A tyrosine on one of the target's strands lies in the middle of the site, within reach of all three CDR loops of the starting nanobody. The target is a small CPxCG-related zinc finger protein from Coriobacteriia. All structures and outcomes here are predicted rather than measured, and real binding may differ.

Target sequence: MAKTTGFSQLTCDRCGETIYATDNAPAAQSWRDVQRYTADGTAISRLLCPACNASYRDMAQKQDAAFGDFMAKREGEEE

Starting nanobody: QVQLVESGGGSVQAGGSLRLSCAASGSVSSISLMAWFRQAPGKGREGVAVIGYEYKLNDAVKGRFTISQDNAKNTLYLQMNSLKPEDTAMYYCAAQTRSRRSRYRINDDTMDYWGQGTQVTVSS

Predicted complex (target, then binder):
């Protein structure tokens, strides 16, 4: 069976930056698929370029800290 | 409702040049990108070059081929220089009208419109 080859189009879901890559090109490896769940449990997925992923990681680190604080607090019914 | 018609194919000796043209008609404002593909006998169809927001060439033709377009004439071009016998193939123009997905394959399965093809034959 003859094998087909082509390209991939990657578009950042935050800023709209678009690149084309060959099927074997490693340039797309720096782009990240990010998965999150909303508060009501809906799964969402976004593709981010390297710059937007860096900004996302900064925000996510703040969220990690807030979640850690939440998990460390005692229940409000003590004493 | 897009029609694509290729022209400019032919026979040439190795080292020669050809310029392929693809005229688009119909609902051309809906086209988000255009591409050239080629298929040699016994092989799968391979992407040669794509142009839309920007452009990209297959590594096998980088430095020898140039993709361009004339928006006023709705025409896509492939300038082919320093041709080699391995460039011998049927060359196809293709167009895609949908580009809103964050990851999208540009290959035989995902192009919305195809031309009839034009034969390029490079003799050694």

Numbering is sequential along each chain, with no antibody scheme. The tyrosine is target Tyr20, and binder Leu33, Val50, Glu54, Lys56 and Ile106 all rest against it. CDR3 runs alongside another stretch of the target, with binder Ser102, Tyr104 and Ile106 hydrogen-bonded backbone to backbone with target Thr11, Gln9 and Phe7, respectively. Each trial alters the running best, and its substitutions carry forward only if the prediction improves.

## Trial 1: positions 51 and 103

Methionine in place of Ile51 and lysine in place of Arg103 give a predicted loss. Binder Ile51 only grazes target Tyr20, whereas Arg103 lies against target Leu10 and Leu47 and forms a salt bridge with target Asp33. Lysine keeps the charge but lacks arginine's flat, branched tip, which may matter here. The variant has no reliable pose, and neither change is isolated.

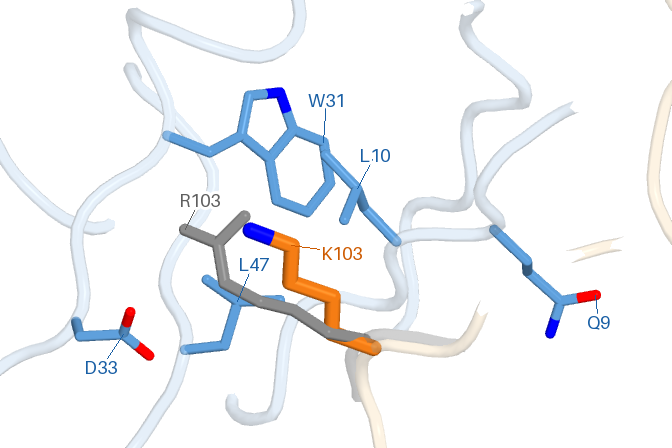
Lysine in place of Arg103 near target Leu10, Asp33 and Leu47, with the old side chain gray, the new one orange and target residues blue. The close-ups each come from a single predicted structure, whose polar contacts are dashed; a bond that most other predictions lack is treated as absent in the text.

## Trial 2: positions 51 and 99

With methionine in place of Ile51 and glycine in place of Ser99, the design comes out behind in the prediction. Neither original residue has much contact with the target and the variant's placement is uncertain, so the contacts offer no explanation.

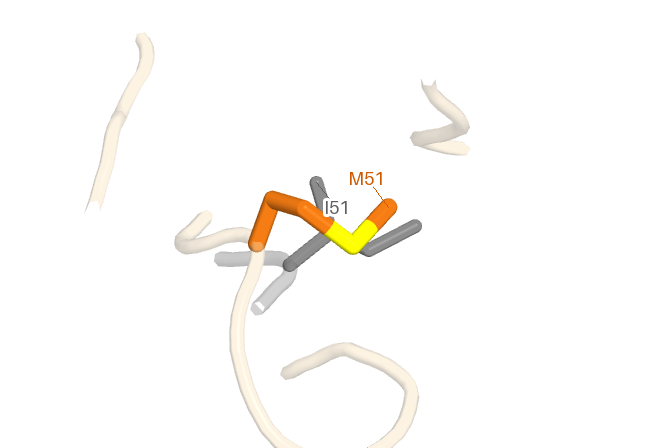
Methionine in place of Ile51, with no target residue near enough to draw.

## Trial 3: positions 99 and 101

Histidine in place of Ser99 and serine in place of Arg101 leave the prediction about level. Neither position holds a steady target contact before or after, which probably explains the tolerance. The starting design remains the running best.

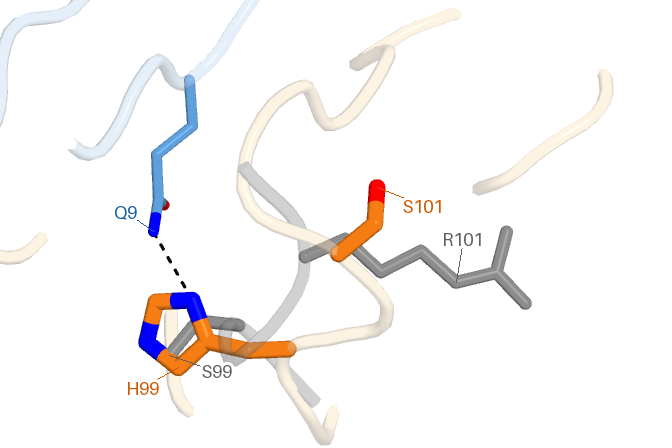
Histidine in place of Ser99 and serine in place of Arg101, with target Gln9.

## Trial 4: positions 102 and 103

A design with alanine in place of Ser102 and glycine in place of Arg103 is expected to be a weaker binder. Both original residues lean on target Leu47. No dependable pose emerges, but glycine has no side chain to pair with target Asp33, and its flexibility could loosen the paired CDR3 backbone.

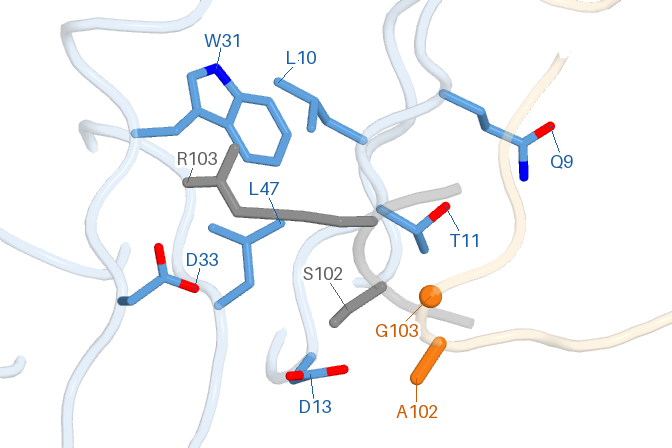
Alanine in place of Ser102 and glycine in place of Arg103, overlaid on the earlier pose near target Thr11, Asp33 and Leu47.

## Trial 5: positions 33 and 105

Tyrosine in place of Leu33 and lysine in place of Arg105 make a poorer predicted binder. The leucine sits against target Tyr20, and the arginine forms a salt bridge with target Asp23. A ring might crowd the first contact, or a shorter side chain strain the second, but the new pose is too uncertain to tell.

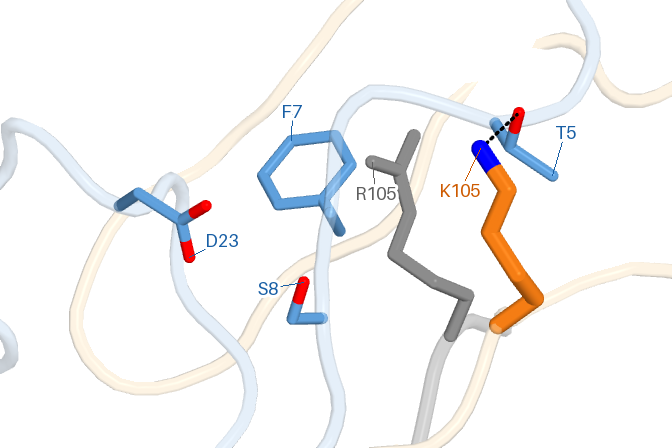
Lysine in place of Arg105, near target Phe7, Ser8 and Asp23.

## Trial 6: position 104

The prediction is essentially unchanged by phenylalanine in place of Tyr104. The backbone hydrogen bond to target Gln9 persists, the new ring lies against that residue, and binder Gly52 gains a backbone hydrogen bond to target Tyr20. The hydroxyl seems dispensable, but the added contacts bring no advantage and the substitution is not kept.

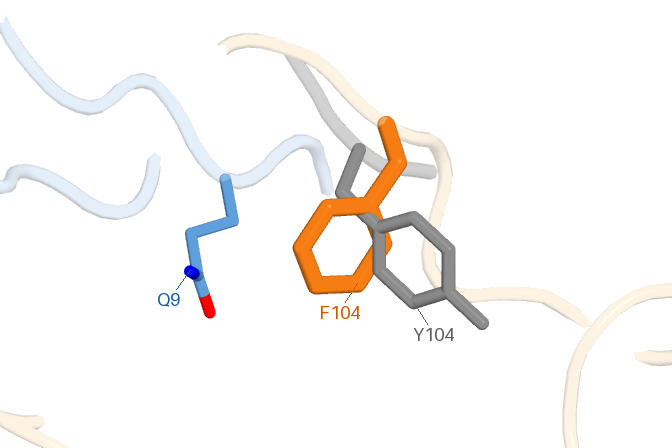
Phenylalanine in place of Tyr104, beside target Gln9.

## Trial 7: position 100

Leucine in place of Arg100 brings a predicted loss. This CDR3 arginine has no steady partner in the starting complex, and the variant cannot be placed with confidence. The contacts leave the result unexplained.

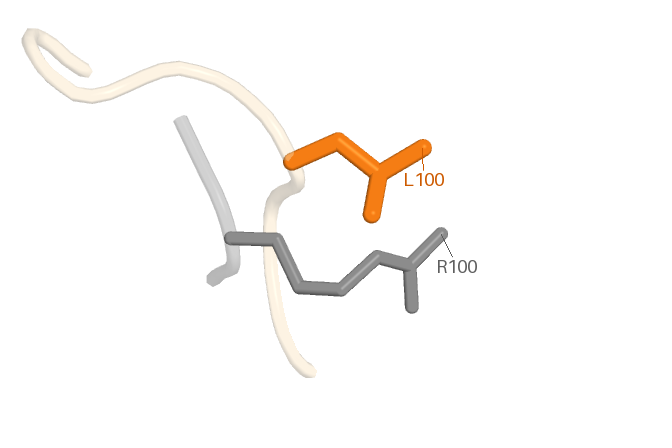
Leucine in place of Arg100, with no target residue in drawing range.

## Trial 8: position 56

Tyrosine in place of Lys56 comes out behind in the prediction. The CDR2 lysine lies across target Phe7, Tyr20 and Thr22, while the variant finds no convincing pose. A rigid ring may be harder to accommodate than a flexible chain, at least among these neighbors.

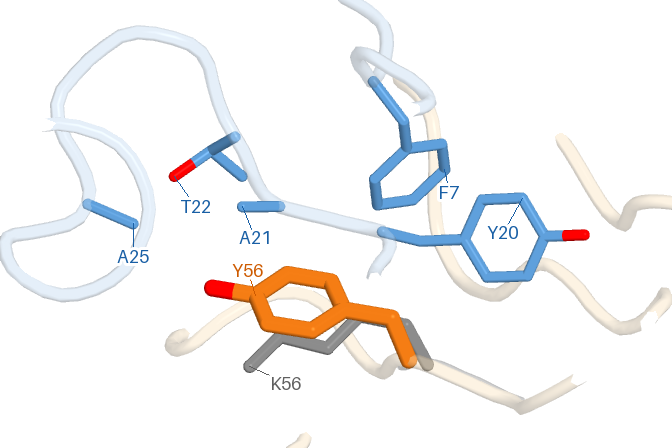
Tyrosine in place of Lys56, near target Phe7, Tyr20 and Thr22.

## Trial 9: positions 101 and 102

With leucine in place of both Arg101 and Ser102, the nanobody is a poorer predicted binder. Position 101 has no lasting contact and accepts serine in trial 3, whereas binder Ser102 fits beside target Thr11 and Leu47. Crowding at 102 is a plausible cause, though the changes are not separated and the new pose is unreliable.

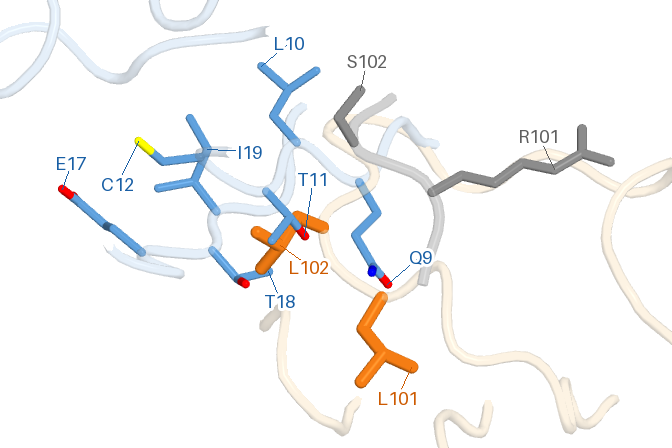
Leucine in place of Arg101 and Ser102, overlaid on the earlier pose near target Gln9, Leu10 and Thr11.

## Trial 10: positions 56 and 106

Phenylalanine in place of Lys56 and valine in place of Ile106 produce a predicted loss. Both original side chains touch target Phe7 and Tyr20. Adding a ring at one position and trimming a carbon at the other may spoil the fit around those aromatics, although no trustworthy pose shows how.

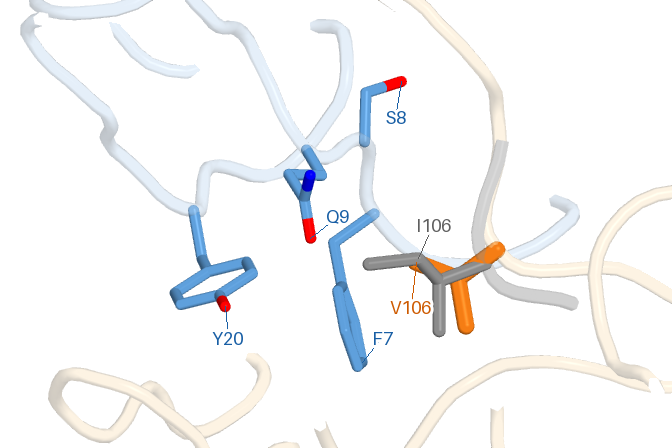
Valine in place of Ile106, near target Phe7, Gln9 and Tyr20.

## Trial 11: positions 50 and 108

Given histidine in place of Val50 and arginine in place of Asp108, the design is expected to be a weaker binder. Binder Val50 nestles against target Phe7 and Tyr20, while Asp108 only brushes target Thr4. A larger, more polar histidine may suit that hydrophobic spot poorly. The pose is uncertain, and the charge reversal at 108 could also contribute.

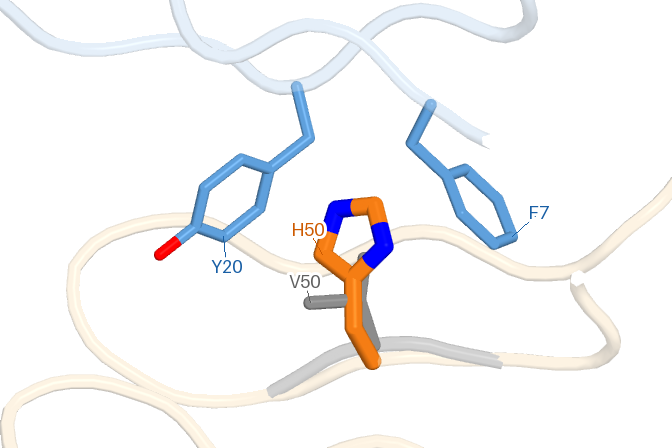
Histidine in place of Val50, overlaid on the earlier pose beside target Phe7 and Tyr20.

## Trial 12: positions 53 and 96

Lysine in place of Tyr53 and valine in place of Gln96 give a predicted gain, and both enter the running best. The CDR2 tyrosine rests on target Thr18 and makes a backbone hydrogen bond to target Tyr20; the lysine only skims these residues and target Gly16. Position 96 has no steady contact in either form, and binder Ile106 stops pressing on target Gln9. These thinner contacts do not explain the gain, and neither substitution can be credited alone.

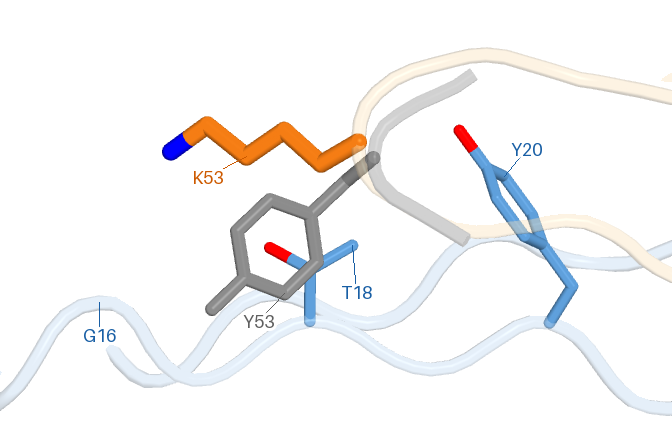
Lysine in place of Tyr53, near target Gly16, Thr18 and Tyr20.

## Trial 13: position 106

Lysine in place of Ile106 makes a far poorer predicted binder. The isoleucine pairs its backbone with target Phe7 and sets its side chain against target Phe7 and Tyr20. The variant has no credible pose. Exchanging a branched hydrocarbon for a charge that prefers water probably disrupts this hydrophobic cluster.

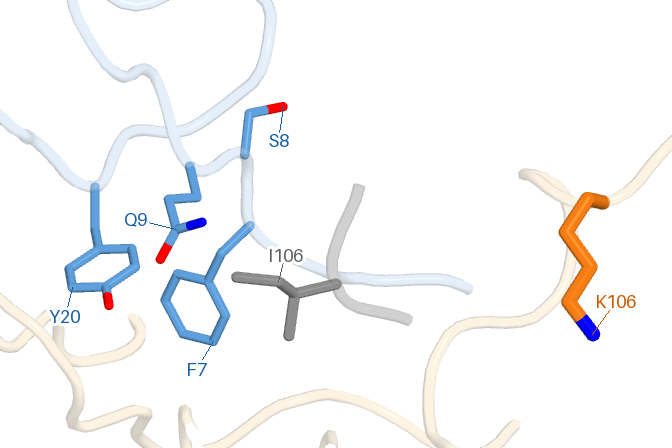
Lysine in place of Ile106, overlaid on the earlier pose near target Phe7, Gln9 and Tyr20.

## Trial 14: positions 100 and 102

With lysine in place of Arg100 and isoleucine in place of Ser102, the predicted loss is large. In the running best, binder Arg100 now hydrogen-bonds to target Gln9, and Ser102 still meets target Thr11 and Leu47. Lysine may miss that hydrogen bond, or isoleucine may crowd the strand pairing. The variant cannot be placed reliably, and both explanations stay open.

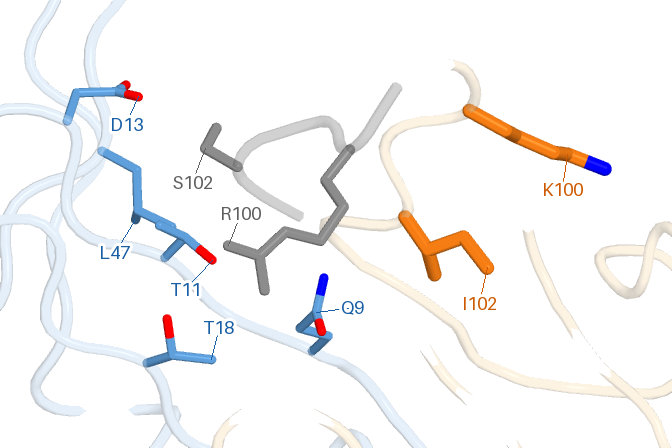
Lysine in place of Arg100 and isoleucine in place of Ser102, overlaid on the earlier pose near target Gln9, Thr11 and Leu47.

## Trial 15: position 54

Glycine in place of Glu54 comes out ahead in the prediction and joins the running best. The glutamate lies against target Tyr20, which glycine hardly reaches, but neighboring binder Lys53 gains a hydrogen bond to the backbone of target Gly16. Glycine's flexibility may let CDR2 settle better, and removing a negative charge beside the ring may also help.

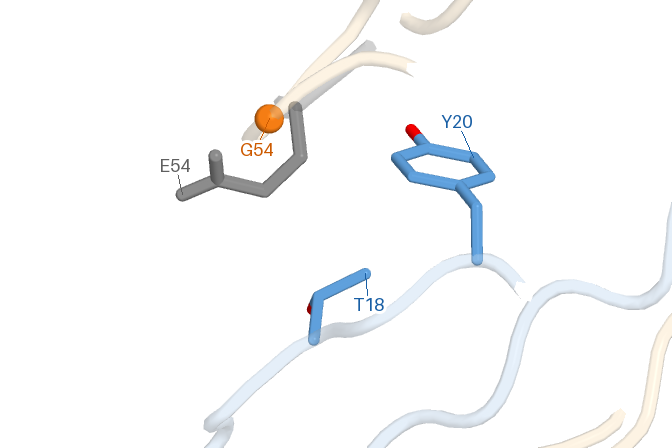
Glycine in place of Glu54, near target Thr18 and Tyr20.

## Trial 16: positions 57 and 103

A design with isoleucine in place of Leu57 and serine in place of Arg103 is expected to be a much weaker binder. Position 57 just grazes target Phe7 either way. The serine loses the salt bridge to target Asp33 and most of the contact with target Leu10 and Leu47, while binder Arg100 releases target Gln9. Contacts regained by binder Arg105 with target Asp23 and by binder Ile106 with target Gln9 do not compensate. Losing Arg103 is the likelier cause, though it is not tested alone.

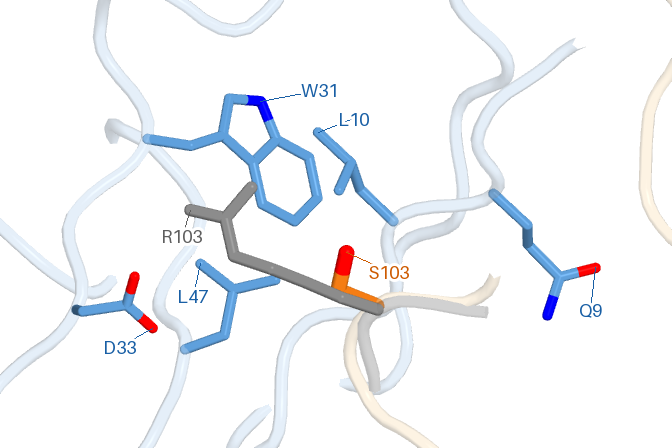
Serine in place of Arg103, near target Leu10, Asp33 and Leu47.

## Trial 17: position 33

Valine in place of Leu33 yields a predicted loss. Both CDR1 side chains touch target Gln9 and Tyr20 only lightly. Elsewhere, binder Lys53 and Arg100 lose their hydrogen bonds to target Gly16 and Gln9, while binder Lys56 and Arg105 gain contacts with target Thr22 and Asp23. The effect may be indirect, through a shift in the neighboring loops.

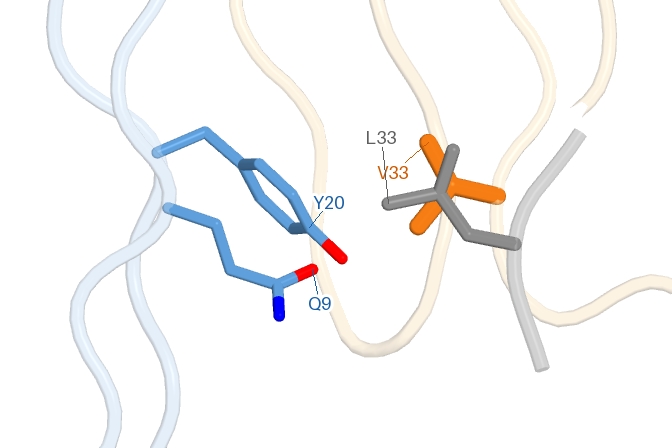
Valine in place of Leu33, near target Gln9 and Tyr20.

## Trial 18: positions 56 and 58

Tyrosine in place of Lys56 and serine in place of Asn58 make a better predicted binder, and both are kept. The tyrosine maintains the contact with target Phe7 and Tyr20, now ring against ring, while the serine gives up faint contacts with target Thr5 and Phe7. Binder Arg105 regains its salt bridge to target Asp23, and binder framework residue Gly47 loses its backbone bond to target Thr5. The same tyrosine falls behind in trial 8, so its value seems to depend on Ser58, the substitutions kept earlier, or both.

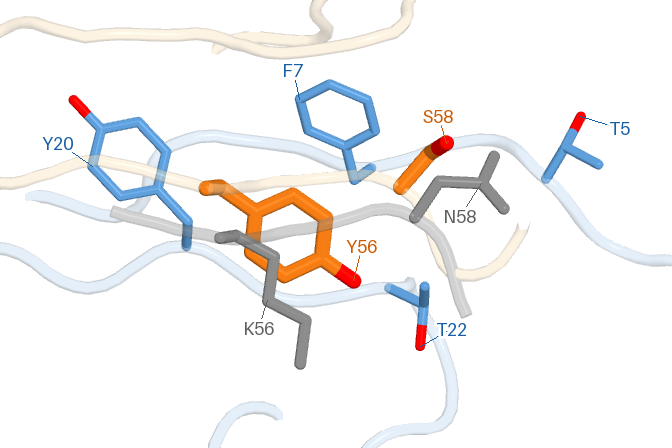
Tyrosine in place of Lys56 and serine in place of Asn58, near target Thr5, Phe7 and Tyr20.

## The resulting design

The overall best is the design from trial 18, carrying Lys53, Gly54, Tyr56, Ser58 and Val96. It comes out far ahead of the start in the prediction, with moderate confidence in its interface.

Final nanobody: QVQLVESGGGSVQAGGSLRLSCAASGSVSSISLMAWFRQAPGKGREGVAVIGKGYYLSDAVKGRFTISQDNAKNTLYLQMNSLKPEDTAMYYCAAVTRSRRSRYRINDDTMDYWGQGTQVTVSS

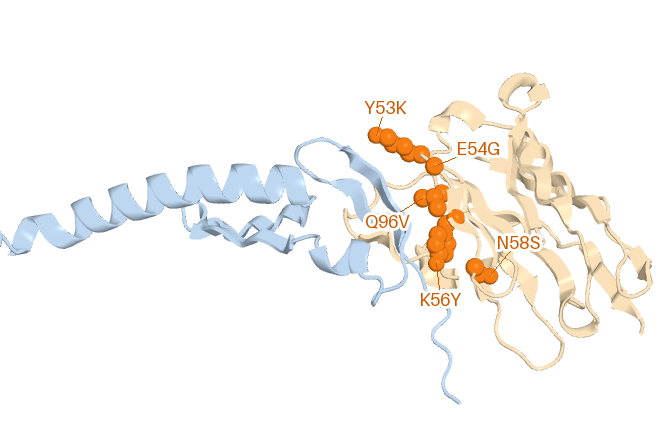
The whole final complex, with the target pale blue, the binder pale orange and side chains that differ from the start as orange spheres.

## What the predictions favor

The predictions favor a CDR3 whose backbone at 102, 104 and 106 pairs with target Thr11, Gln9 and Phe7. A small serine suits binder position 102, where it also hydrogen-bonds to target Asp13 in the final complex, and either tyrosine or phenylalanine serves at 104. Arginine at 103 supplies both a long stem for target Leu10 and Leu47 and a charge for target Asp33. Binder Arg100 and Arg105 add polar links to target Gln9 and Asp23.

Around target Phe7 and Tyr20, the favored binder keeps hydrophobic Val50 and Ile106, with leucine preferred to valine at 33. Its CDR2 combines Lys53, reaching the target backbone, with a flexible Gly54 and an aromatic Tyr56, the last favored only alongside the other kept substitutions.

The clearest change to avoid is lysine at binder position 106, and leucine at 100 also brings a predicted loss by itself. Bulk at 102, histidine at 50 and replacements for Arg103 look unfavorable too, though that evidence comes only from paired substitutions.